Q: The target is a type II toxin-antitoxin system RelE/ParE family toxin from Thalassolituus. Its sequence is: MNGFRVSNAAMNDLRGVAACTERTWGGQQRRDYLRRIDETFHFLANNPSLGSHCDYIAADLRKYPCGSHVIYYELDATGIFVVRVLHREMDVSAEIG
The starting antibody's heavy and light variable domains, each numbered sequentially, are: VH: QVQLVESGPALVKPTQTLTLTCSFSGFSSSFSKMIVSWIRQPPGKALEWLALISFNDRKKYSSSLKTRLTISKDTSKSQVVLTMTNMDPVDTATYYCARLVLYNEGATIAFDLWGRGTLVTVSS VL: QPVLTQPPSASGTPGQRVTISCSGSSSNIGILGVSWYQQVPGTAPKLLIYGNSVRFSGVPDRFSGSKSATSASLAISGLQSEDEADYYCAADGNSGDDPLVFGGGTKLTVL

The predicted pose of the binder on its target:
């Protein structure tokens, strides 16, 4: 019965992922990669302690790599709350802090 | 050219409290966003992480030493202070302060800037 | 402390390629990136590699890193006498209490 919620910032992140992936690789690759991210959200919702602690950045924050991105999330009553989805080249301090 | 510099006593007697200061030479606005960590190295032995303090005053301590450690910062002086109680000869080590960075590549934490270290000898 | 396992020593001759291993677990190295440090005797460590394979600024390209499963590797090609140092791996401990763990270190001797 575990699910996930996605923040407004993470929704914007995902829109950026979609646009970049489609521009670089086409619509099918965009669909496949976004599906992989969605499947990872469901996986983390059912296994919320698998993400590494990242609470030195923000309270209750966890991190989990997925493809070329890192999923930043926190636990909540229903499962997880996805805070950000950041590309591996991004500056975490500038994006989250 | 930015630096971290450790300062404190070279010699401490058993049971005394050690106080170490890490001073940052860069702008205070850069310091306020830094995550600073203390790491020690006993002579001839491996590196051991001790504590960190984040830009939001969030703190973490090594699980094996947390009852003996206190970390704090003074942003106006660009300093981080580590206090370690009840020193023992086994705590003889070079103590480093270092800047912790979270790289998004591999979700990797790493230390990209280190002080020169300060040797603390604990001896009667 | 949770342990990343490194061989205590390694050696090579100038011009050779040397590798140093760092063994961890599925919960740390298996998920999270490894960083590597060089420590010349009497000096502070310096960052060589982060994210398993990304060289830090100013690090020569003869230093390279890789990861497979729960093990990471630092390779030094074209070995030089100045590479004689201690080498440490580090990773997120993924334990909640200890955000970072170091390997035990490898003393590299250049013969």
């Amino acid at each position: 019965m575990n699910g996930f919620r996605v923040s407004n910032a993470a929704m914007n992140d995902l829109r950026g992922v979609a646009a970049c992936t489609e521009r670089t690789w086409g619509g099918q690759q965009r669909r496949d990669y976004l599906r992989r991210i969605d499947e990872t959200f469901h996986f983390l919702a059912n296994n919320p302690s698998l993400g590494s602690h990242c609470d030195y950045i923000a309270a209750d924050l966890r991190k989990y790599p997925c493809g070329s991105h890192v999923i930043y999330y926190e636990l909540d009553a229903t499962g997880i709350f996805v805070v950000r989805v950041l590309h591996r080249e991004m500056d975490v301090s500038a994006e989250i802090g | 050219q930015v630096q971290l510099v450790e300062s404190g006593p070279a010699l401490v007697k058993p049971t005394q409290t050690l106080t170490l200061t890490c001073s940052f030479s860069g702008f205070s606005s850069s310091f306020s966003k830094m995550i600073v960590s203390w790491i020690r190295q006993p002579p001839g032995k491996a590196l051991e992480w001790l504590a960190l303090i984040s830009f939001n005053d969030r703190k973490k301590y090594s699980s094996s030493l947390k009852t003996r450690l206190t970390i704090s910062k003074d942003t106006s002086k660009s300093q981080v202070v580590l206090t370690m109680t009840n020193m023992d000869p086994v705590d003889t080590a070079t103590y480093y302060c270092a800047r912790l960075v979270l790289y998004n590549e591999g979700a990797t934490i790493a230390f990209d800037l280190w002080g020169r270290g300060t040797l603390v000898t604990v001896s009667s | 402390q949770p342990v990343l396992t490194q061989p205590p020593s390694a050696s090579g001759t100038p011009g050779q390629r040397v590798t140093i291993s760092c063994s961890g677990s599925s919960s740390n190295i298996g998920i999270l990136g490894v960083s590597w440090y060089q420590q010349v005797p009497g000096t502070a460590p310096k960052l060589l590699i982060y994210g398993n394979s990304v060289r830090f600024s100013g690090v020569p390209d003869r230093f390279s890193g890789s990861k497979s499963a729960t093990s990471a590797s630092l390779a030094i090609s074209g070995l030089q006498s100045e590479d004689e140092a201690d080498y440490y791996c580090a990773a997120d401990g993924n334990s909640g209490d200890d955000p970072l763990v170091f390997g035990g270190g490898t003393k590299l001797t250049v013969l």
No laboratory measurement enters here: the structures and the effects on binding are all computational predictions. The first candidate is heavy K60R + heavy E105Y. What do the old residues do, and what happens?

A: Heavy Lys60, in CDR-H2, packs on the target's Asp55 and forms a salt bridge with it. Heavy Glu105, in CDR-H3, pairs backbone to backbone with the target's Arg88 and adds a salt bridge. The candidate is expected to be a far weaker binder, so the baseline stays as it is. The model finds no reliable placement for either new residue. Tyrosine lacks the negative charge that faces Arg88, a likely problem, but the two edits are not separated.

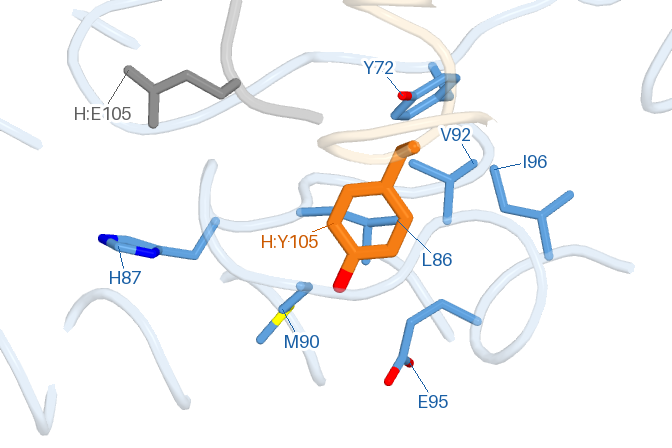
Heavy E105Y laid onto the earlier design's pose, old side chain gray and new one orange, with the target's Tyr72, Leu86, His87, Met90, Val92, Glu95 and Ile96 in blue. In every panel, a dashed line is a polar contact in that particular model; only those that persist from model to model count as bonds in the text.

Q: Next is heavy R58H + light G96Y. What is at stake?

A: Heavy Arg58, in CDR-H2, packs on the target's Tyr56, Ala58 and Ala59. Light Gly96, in CDR-L3, only grazes His53. This pair is predicted to strengthen binding, and both edits join the baseline. Light Tyr96 now packs on His53, while heavy His58 makes only slight contact with Asp55 and Tyr56. Heavy Leu102 also gains packing on Tyr56. Probably the aromatic side chain helps where glycine offers none, though the pair leaves each edit's share unknown.

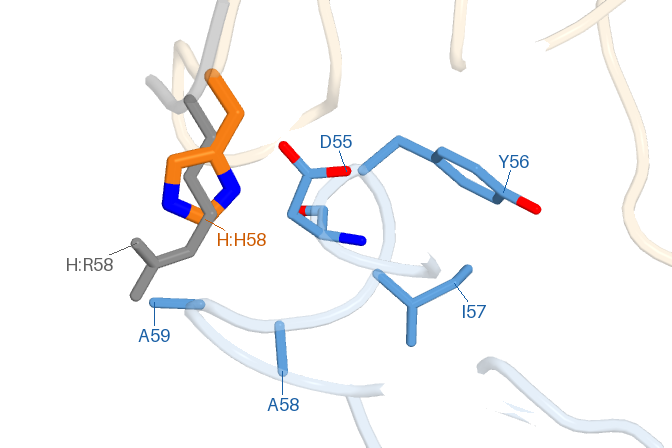
Heavy R58H, with the target's Asp55, Tyr56, Ile57, Ala58 and Ala59.

Q: On that baseline, consider heavy F55H + light L32N. What do Phe55 and Leu32 contribute?

A: Heavy Phe55, in CDR-H2, has only marginal contact with the target's Tyr56, Ile57 and Ser93. Light Leu32, in CDR-L1, packs on Ser52 and Pro65. With both edits the modelled interface improves, and both are carried forward. Heavy His55 packs on Ile57, and light Asn32 hydrogen-bonds to Ser52. Light Asn94 gains a hydrogen bond to Ser52 as light Asp92 gives one up. A polar side chain plausibly suits Ser52 better than leucine does, but the gain belongs to the pair.

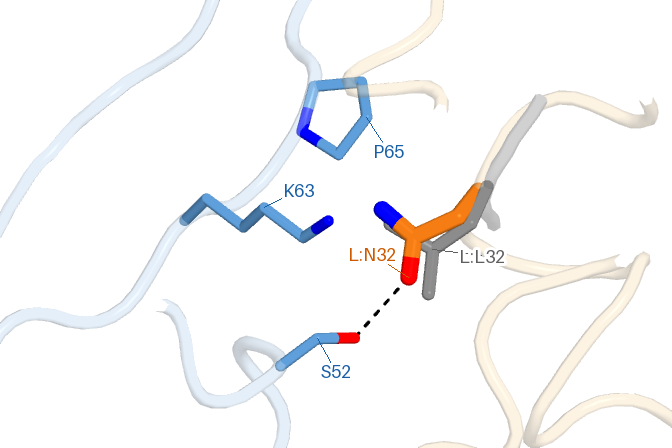
Light L32N, with the target's Ser52, Lys63 and Pro65.

Q: Now heavy E105Y returns, this time as heavy E105Y + light N94S. What would be replaced?

A: Heavy Glu105 still holds Arg88 through its backbone and its charge. Light Asn94, in CDR-L3, packs on the target's Ser52 and hydrogen-bonds to it. Predicted affinity decreases by a large margin, and the baseline is unchanged. Neither replacement settles into a dependable position in the model. Losing the charge opposite Arg88 is again a reasonable suspect, with the serine's part unresolved.

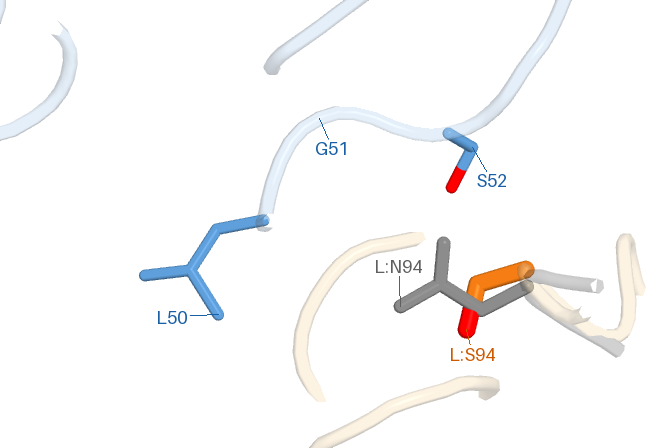
Light N94S laid onto the earlier design's pose, with the target's Leu50, Gly51 and Ser52.

Q: What about a single edit, light Y96L?

A: In this baseline, light Tyr96 packs on the target's His53 and hydrogen-bonds to Asp55. The edit is computed to be unfavorable, plainly but not drastically, so tyrosine stays. Leucine still packs on His53 but cannot form a side-chain hydrogen bond, which likely accounts for part of the loss. Light Asn94 also loses its hydrogen bond to Ser52.

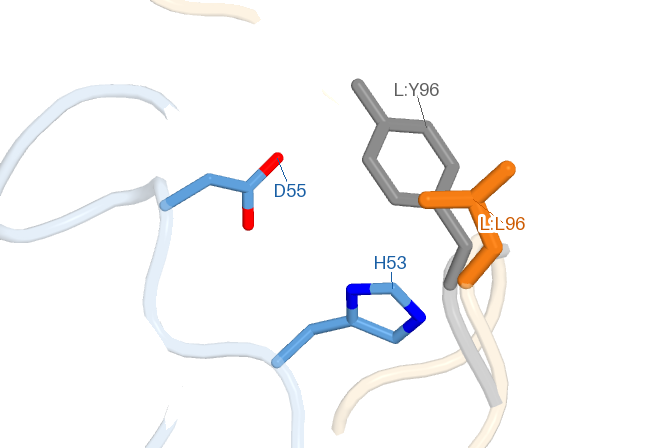
Light Y96L, with the target's His53 and Asp55.

Q: And heavy K60Y + heavy L102G?

A: Heavy Lys60 pairs its charge with the target's Asp55. Heavy Leu102, in CDR-H3, packs on Tyr56, Ile57, Lys63 and Val92. The candidate is predicted to weaken binding severely and is not kept. Neither new residue is placed with confidence. One edit removes a positive charge facing an acid and the other a nonpolar side chain from a broad contact; either could hurt, and the pair cannot say which does.

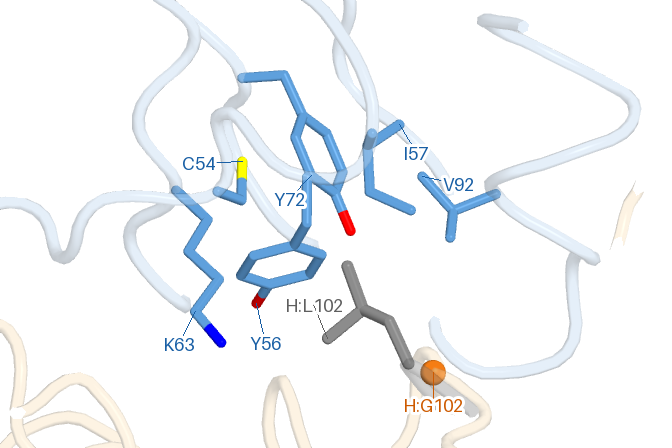
Heavy L102G laid onto the earlier design's pose, with the target's Cys54, Tyr56, Ile57, Lys63, Tyr72 and Val92.

Q: Take heavy N104L + light N94K. What do the two asparagines do?

A: Heavy Asn104, in CDR-H3, packs on the target's Val70 and Arg88, and its side chain hydrogen-bonds to Tyr72 and to the backbone of Leu86 and His87. Light Asn94 packs on and hydrogen-bonds to Ser52. The modelled interface deteriorates sharply, and the baseline stands. The model commits to no position for either replacement. Leucine's side chain cannot hydrogen-bond, so it probably cannot stand in for Asn104, although light N94K may share the blame.

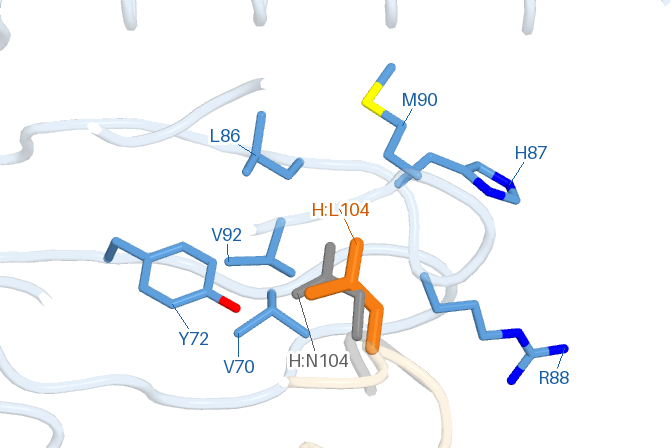
Heavy N104L, with the target's Val70, Tyr72, Leu86, His87, Arg88, Met90 and Val92.

Q: Heavy L102I is a much subtler edit, isoleucine for leucine. Does shape alone matter here?

A: Heavy Leu102 touches the target's Tyr56, Ile57, Lys63 and Val92. Even so small a change is expected to give a far weaker binder, and leucine remains. Isoleucine keeps Tyr56 and Ile57 but loses Lys63 and Val92. Nearby, heavy Lys60, Leu100 and Ala107 each lose a packing contact, which new hydrogen bonds from heavy Asn56 to the backbone of Ile57 and from light Asn32 to Lys63 do not offset. Since the two residues are equally nonpolar, the difference in side-chain shape is the likely cause.

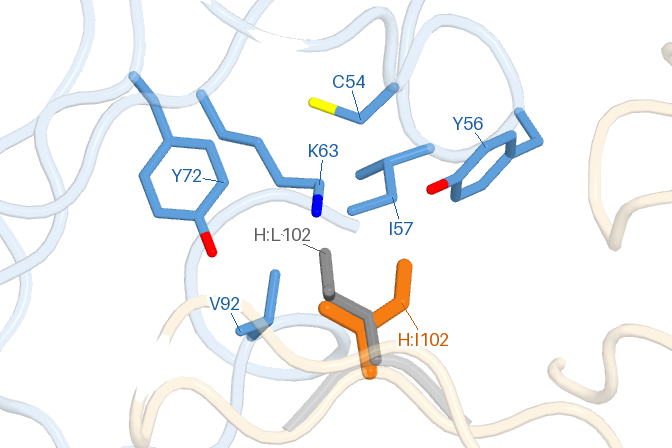
Heavy L102I, with the target's Cys54, Tyr56, Ile57, Lys63, Tyr72 and Val92.

Q: How does heavy L100N + heavy A107G fare?

A: Both sit in CDR-H3. Heavy Leu100 packs on the target's Tyr56; heavy Ala107 packs on Lys63, Pro65 and Val70 and gives Lys63 a backbone hydrogen bond. Together the edits are computed to be strongly unfavorable, and neither is kept. Asn100 holds no lasting contact. Gly107 keeps the backbone hydrogen bond but not the packing, and heavy Glu105 loses its salt bridge with Arg88. Losing nonpolar surface at both positions probably contributes, in unknown proportion.

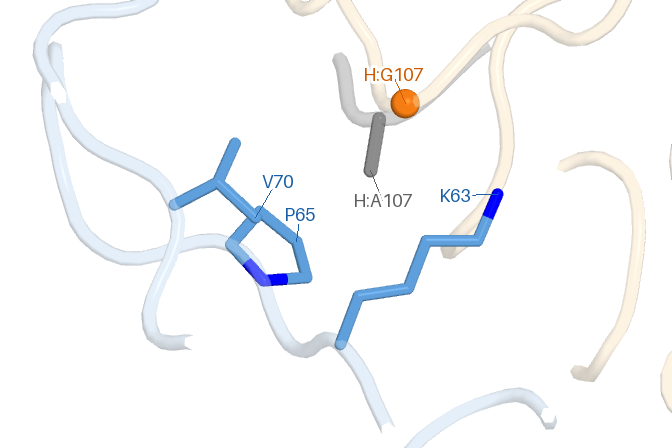
Heavy A107G, with the target's Lys63, Pro65 and Val70.

Q: Heavy I109Q puts a polar side chain against Tyr56. Is that a fair trade?

A: Heavy Ile109, in CDR-H3, packs on the target's Tyr56. Predicted affinity decreases, by a plain rather than a large amount, and isoleucine stays. Glutamine packs on Tyr56 and even hydrogen-bonds to it, but heavy Lys60 loses packing on Asp55 and heavy Leu102 loses packing on Tyr56. The new bond apparently does not pay for those losses.

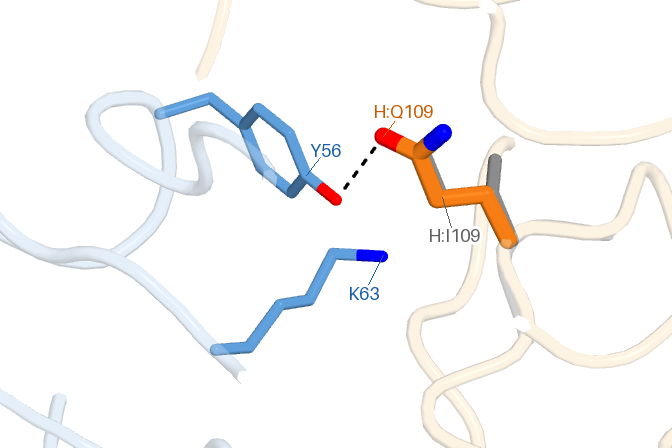
Heavy I109Q, with the target's Tyr56 and Lys63.

Q: Position 100 comes up again, with heavy L100F. What changes?

A: Heavy Leu100 packs on the target's Tyr56. This candidate is expected to be a stronger binder, and Phe100 enters the baseline. Phenylalanine packs on the same Tyr56, so the list of contacts does not explain the gain. An aromatic ring facing another aromatic residue is a plausible reason.

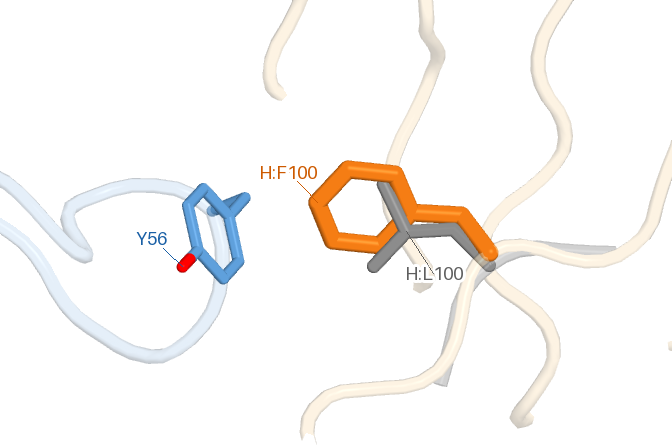
Heavy L100F, with the target's Tyr56.

Q: With Phe100 in place, what of heavy I109N + light I31T?

A: Heavy Ile109 packs on the target's Tyr56, and light Ile31, in CDR-L1, packs on Tyr64. Binding is predicted to stay about the same, so the baseline is left alone. Asn109 hydrogen-bonds to Tyr56 and Lys63, and Thr31 still packs on Tyr64. New polar contacts may roughly balance the lost nonpolar ones, though opposing effects of the two edits could also cancel.

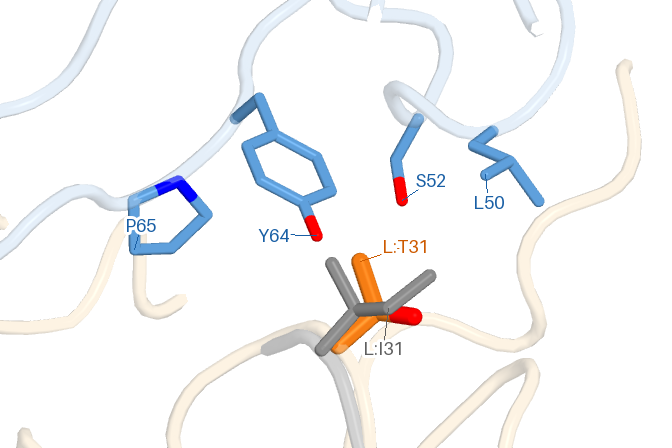
Light I31T, with the target's Leu50, Ser52, Tyr64 and Pro65.

Q: Light Y96L can now be asked again on this newer baseline. Is the answer the same?

A: Here light Tyr96 packs on the target's His53 but no longer shows a hydrogen bond to Asp55. This time the edit is computed to be neutral, and tyrosine is retained. Leucine packs on His53 too. With no hydrogen bond to lose, the swap likely costs less than it did before.

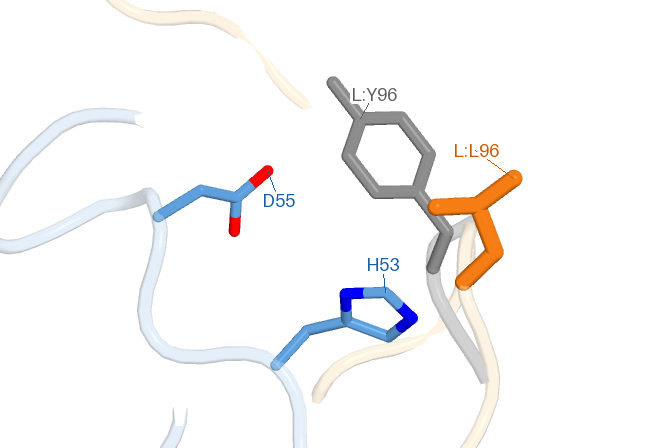
Light Y96L on the newer baseline, with the target's His53 and Asp55.

Q: Consider heavy H58Y + light D92A. What do His58 and Asp92 hold?

A: Heavy His58 now packs on the target's Asp55 and hydrogen-bonds to it; light Asp92, in CDR-L3, forms a salt bridge with Lys63. The pair is predicted to weaken binding greatly, and the baseline is kept. Tyr58 packs on Asp55 and Tyr56 without the hydrogen bond, Ala92 hardly meets Lys63, and heavy Lys60 loses its contacts with Asp55. Light Asn32 gains a hydrogen bond to Lys63, and light Gly93 a backbone one to Ser52. Lost charge pairing probably outweighs these gains, but the edits are not separated.

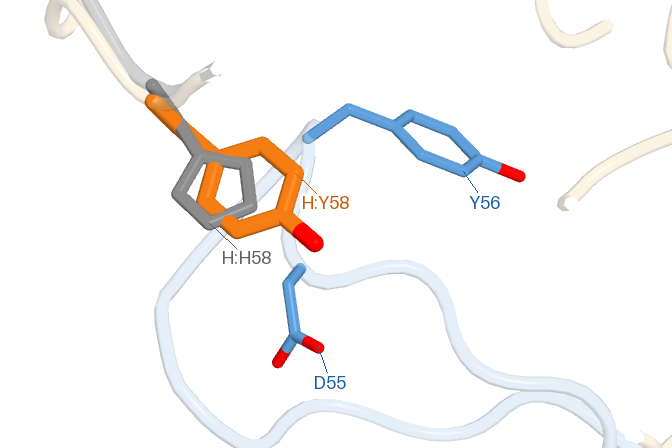
Heavy H58Y, with the target's Asp55 and Tyr56.

Q: And heavy L102F + light I31Y?

A: Heavy Leu102 spans the target's Tyr56, Ile57, Lys63 and Val92, while light Ile31 packs on Tyr64. The modelled interface deteriorates badly, and neither edit is adopted. Neither aromatic residue gets a trustworthy position. Both are bulkier than what they replace, so crowding is a possible reason, with no way to assign it to one of them.

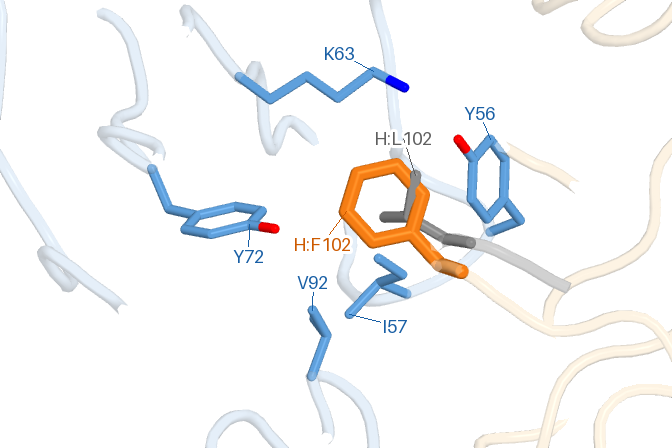
Heavy L102F, with the target's Tyr56, Ile57, Lys63, Tyr72 and Val92.

Q: Which design is the overall best?

A: It is the baseline carrying heavy R58H, F55H and L100F with light G96Y and L32N, and it is expected to be a far stronger binder than the start. Its sequence is: VH: QVQLVESGPALVKPTQTLTLTCSFSGFSSSFSKMIVSWIRQPPGKALEWLALISHNDHKKYSSSLKTRLTISKDTSKSQVVLTMTNMDPVDTATYYCARFVLYNEGATIAFDLWGRGTLVTVSS VL: QPVLTQPPSASGTPGQRVTISCSGSSSNIGINGVSWYQQVPGTAPKLLIYGNSVRFSGVPDRFSGSKSATSASLAISGLQSEDEADYYCAADGNSYDDPLVFGGGTKLTVL

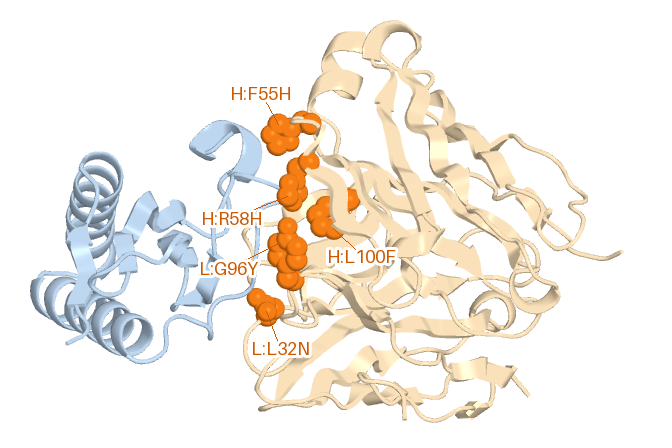
The whole final complex, target pale blue and binder pale orange, with the side chains that differ from the start as orange spheres.

Q: What does this target want from a binder?

A: The predictions favor a nonpolar CDR-H3 around the target's Tyr56, flanked by matched charges and hydrogen bonds. Heavy 102 is the clearest case: leucine is favored, and isoleucine alone is costly. Glycine and phenylalanine also fail there, though only in pairs. Heavy 100 favors phenylalanine over leucine. Heavy 109 favors isoleucine over glutamine, while asparagine looks tolerable alongside light I31T.

Charges should answer the target's own: heavy Lys60 for Asp55, heavy Glu105 for Arg88, light Asp92 for Lys63. Every candidate that replaces one of them does much worse, but always with a second edit, so the advice to keep them is strong rather than proven. The same caution covers heavy Asn104, whose side chain hydrogen-bonds to Tyr72 and the backbone of Leu86 and His87, heavy Ala107, and light Asn94 near Ser52.

At the edges, light Asn32 suits Ser52, and heavy His55 and His58 sit well by Ile57 and Asp55, though all three arrive in pairs. Light 96 favors a side chain that packs on His53; tyrosine beats leucine in one baseline and only matches it in another. What to avoid, then, is reshaping Leu102, stripping charges that face opposite charges, and assuming that a new hydrogen bond makes up for lost packing.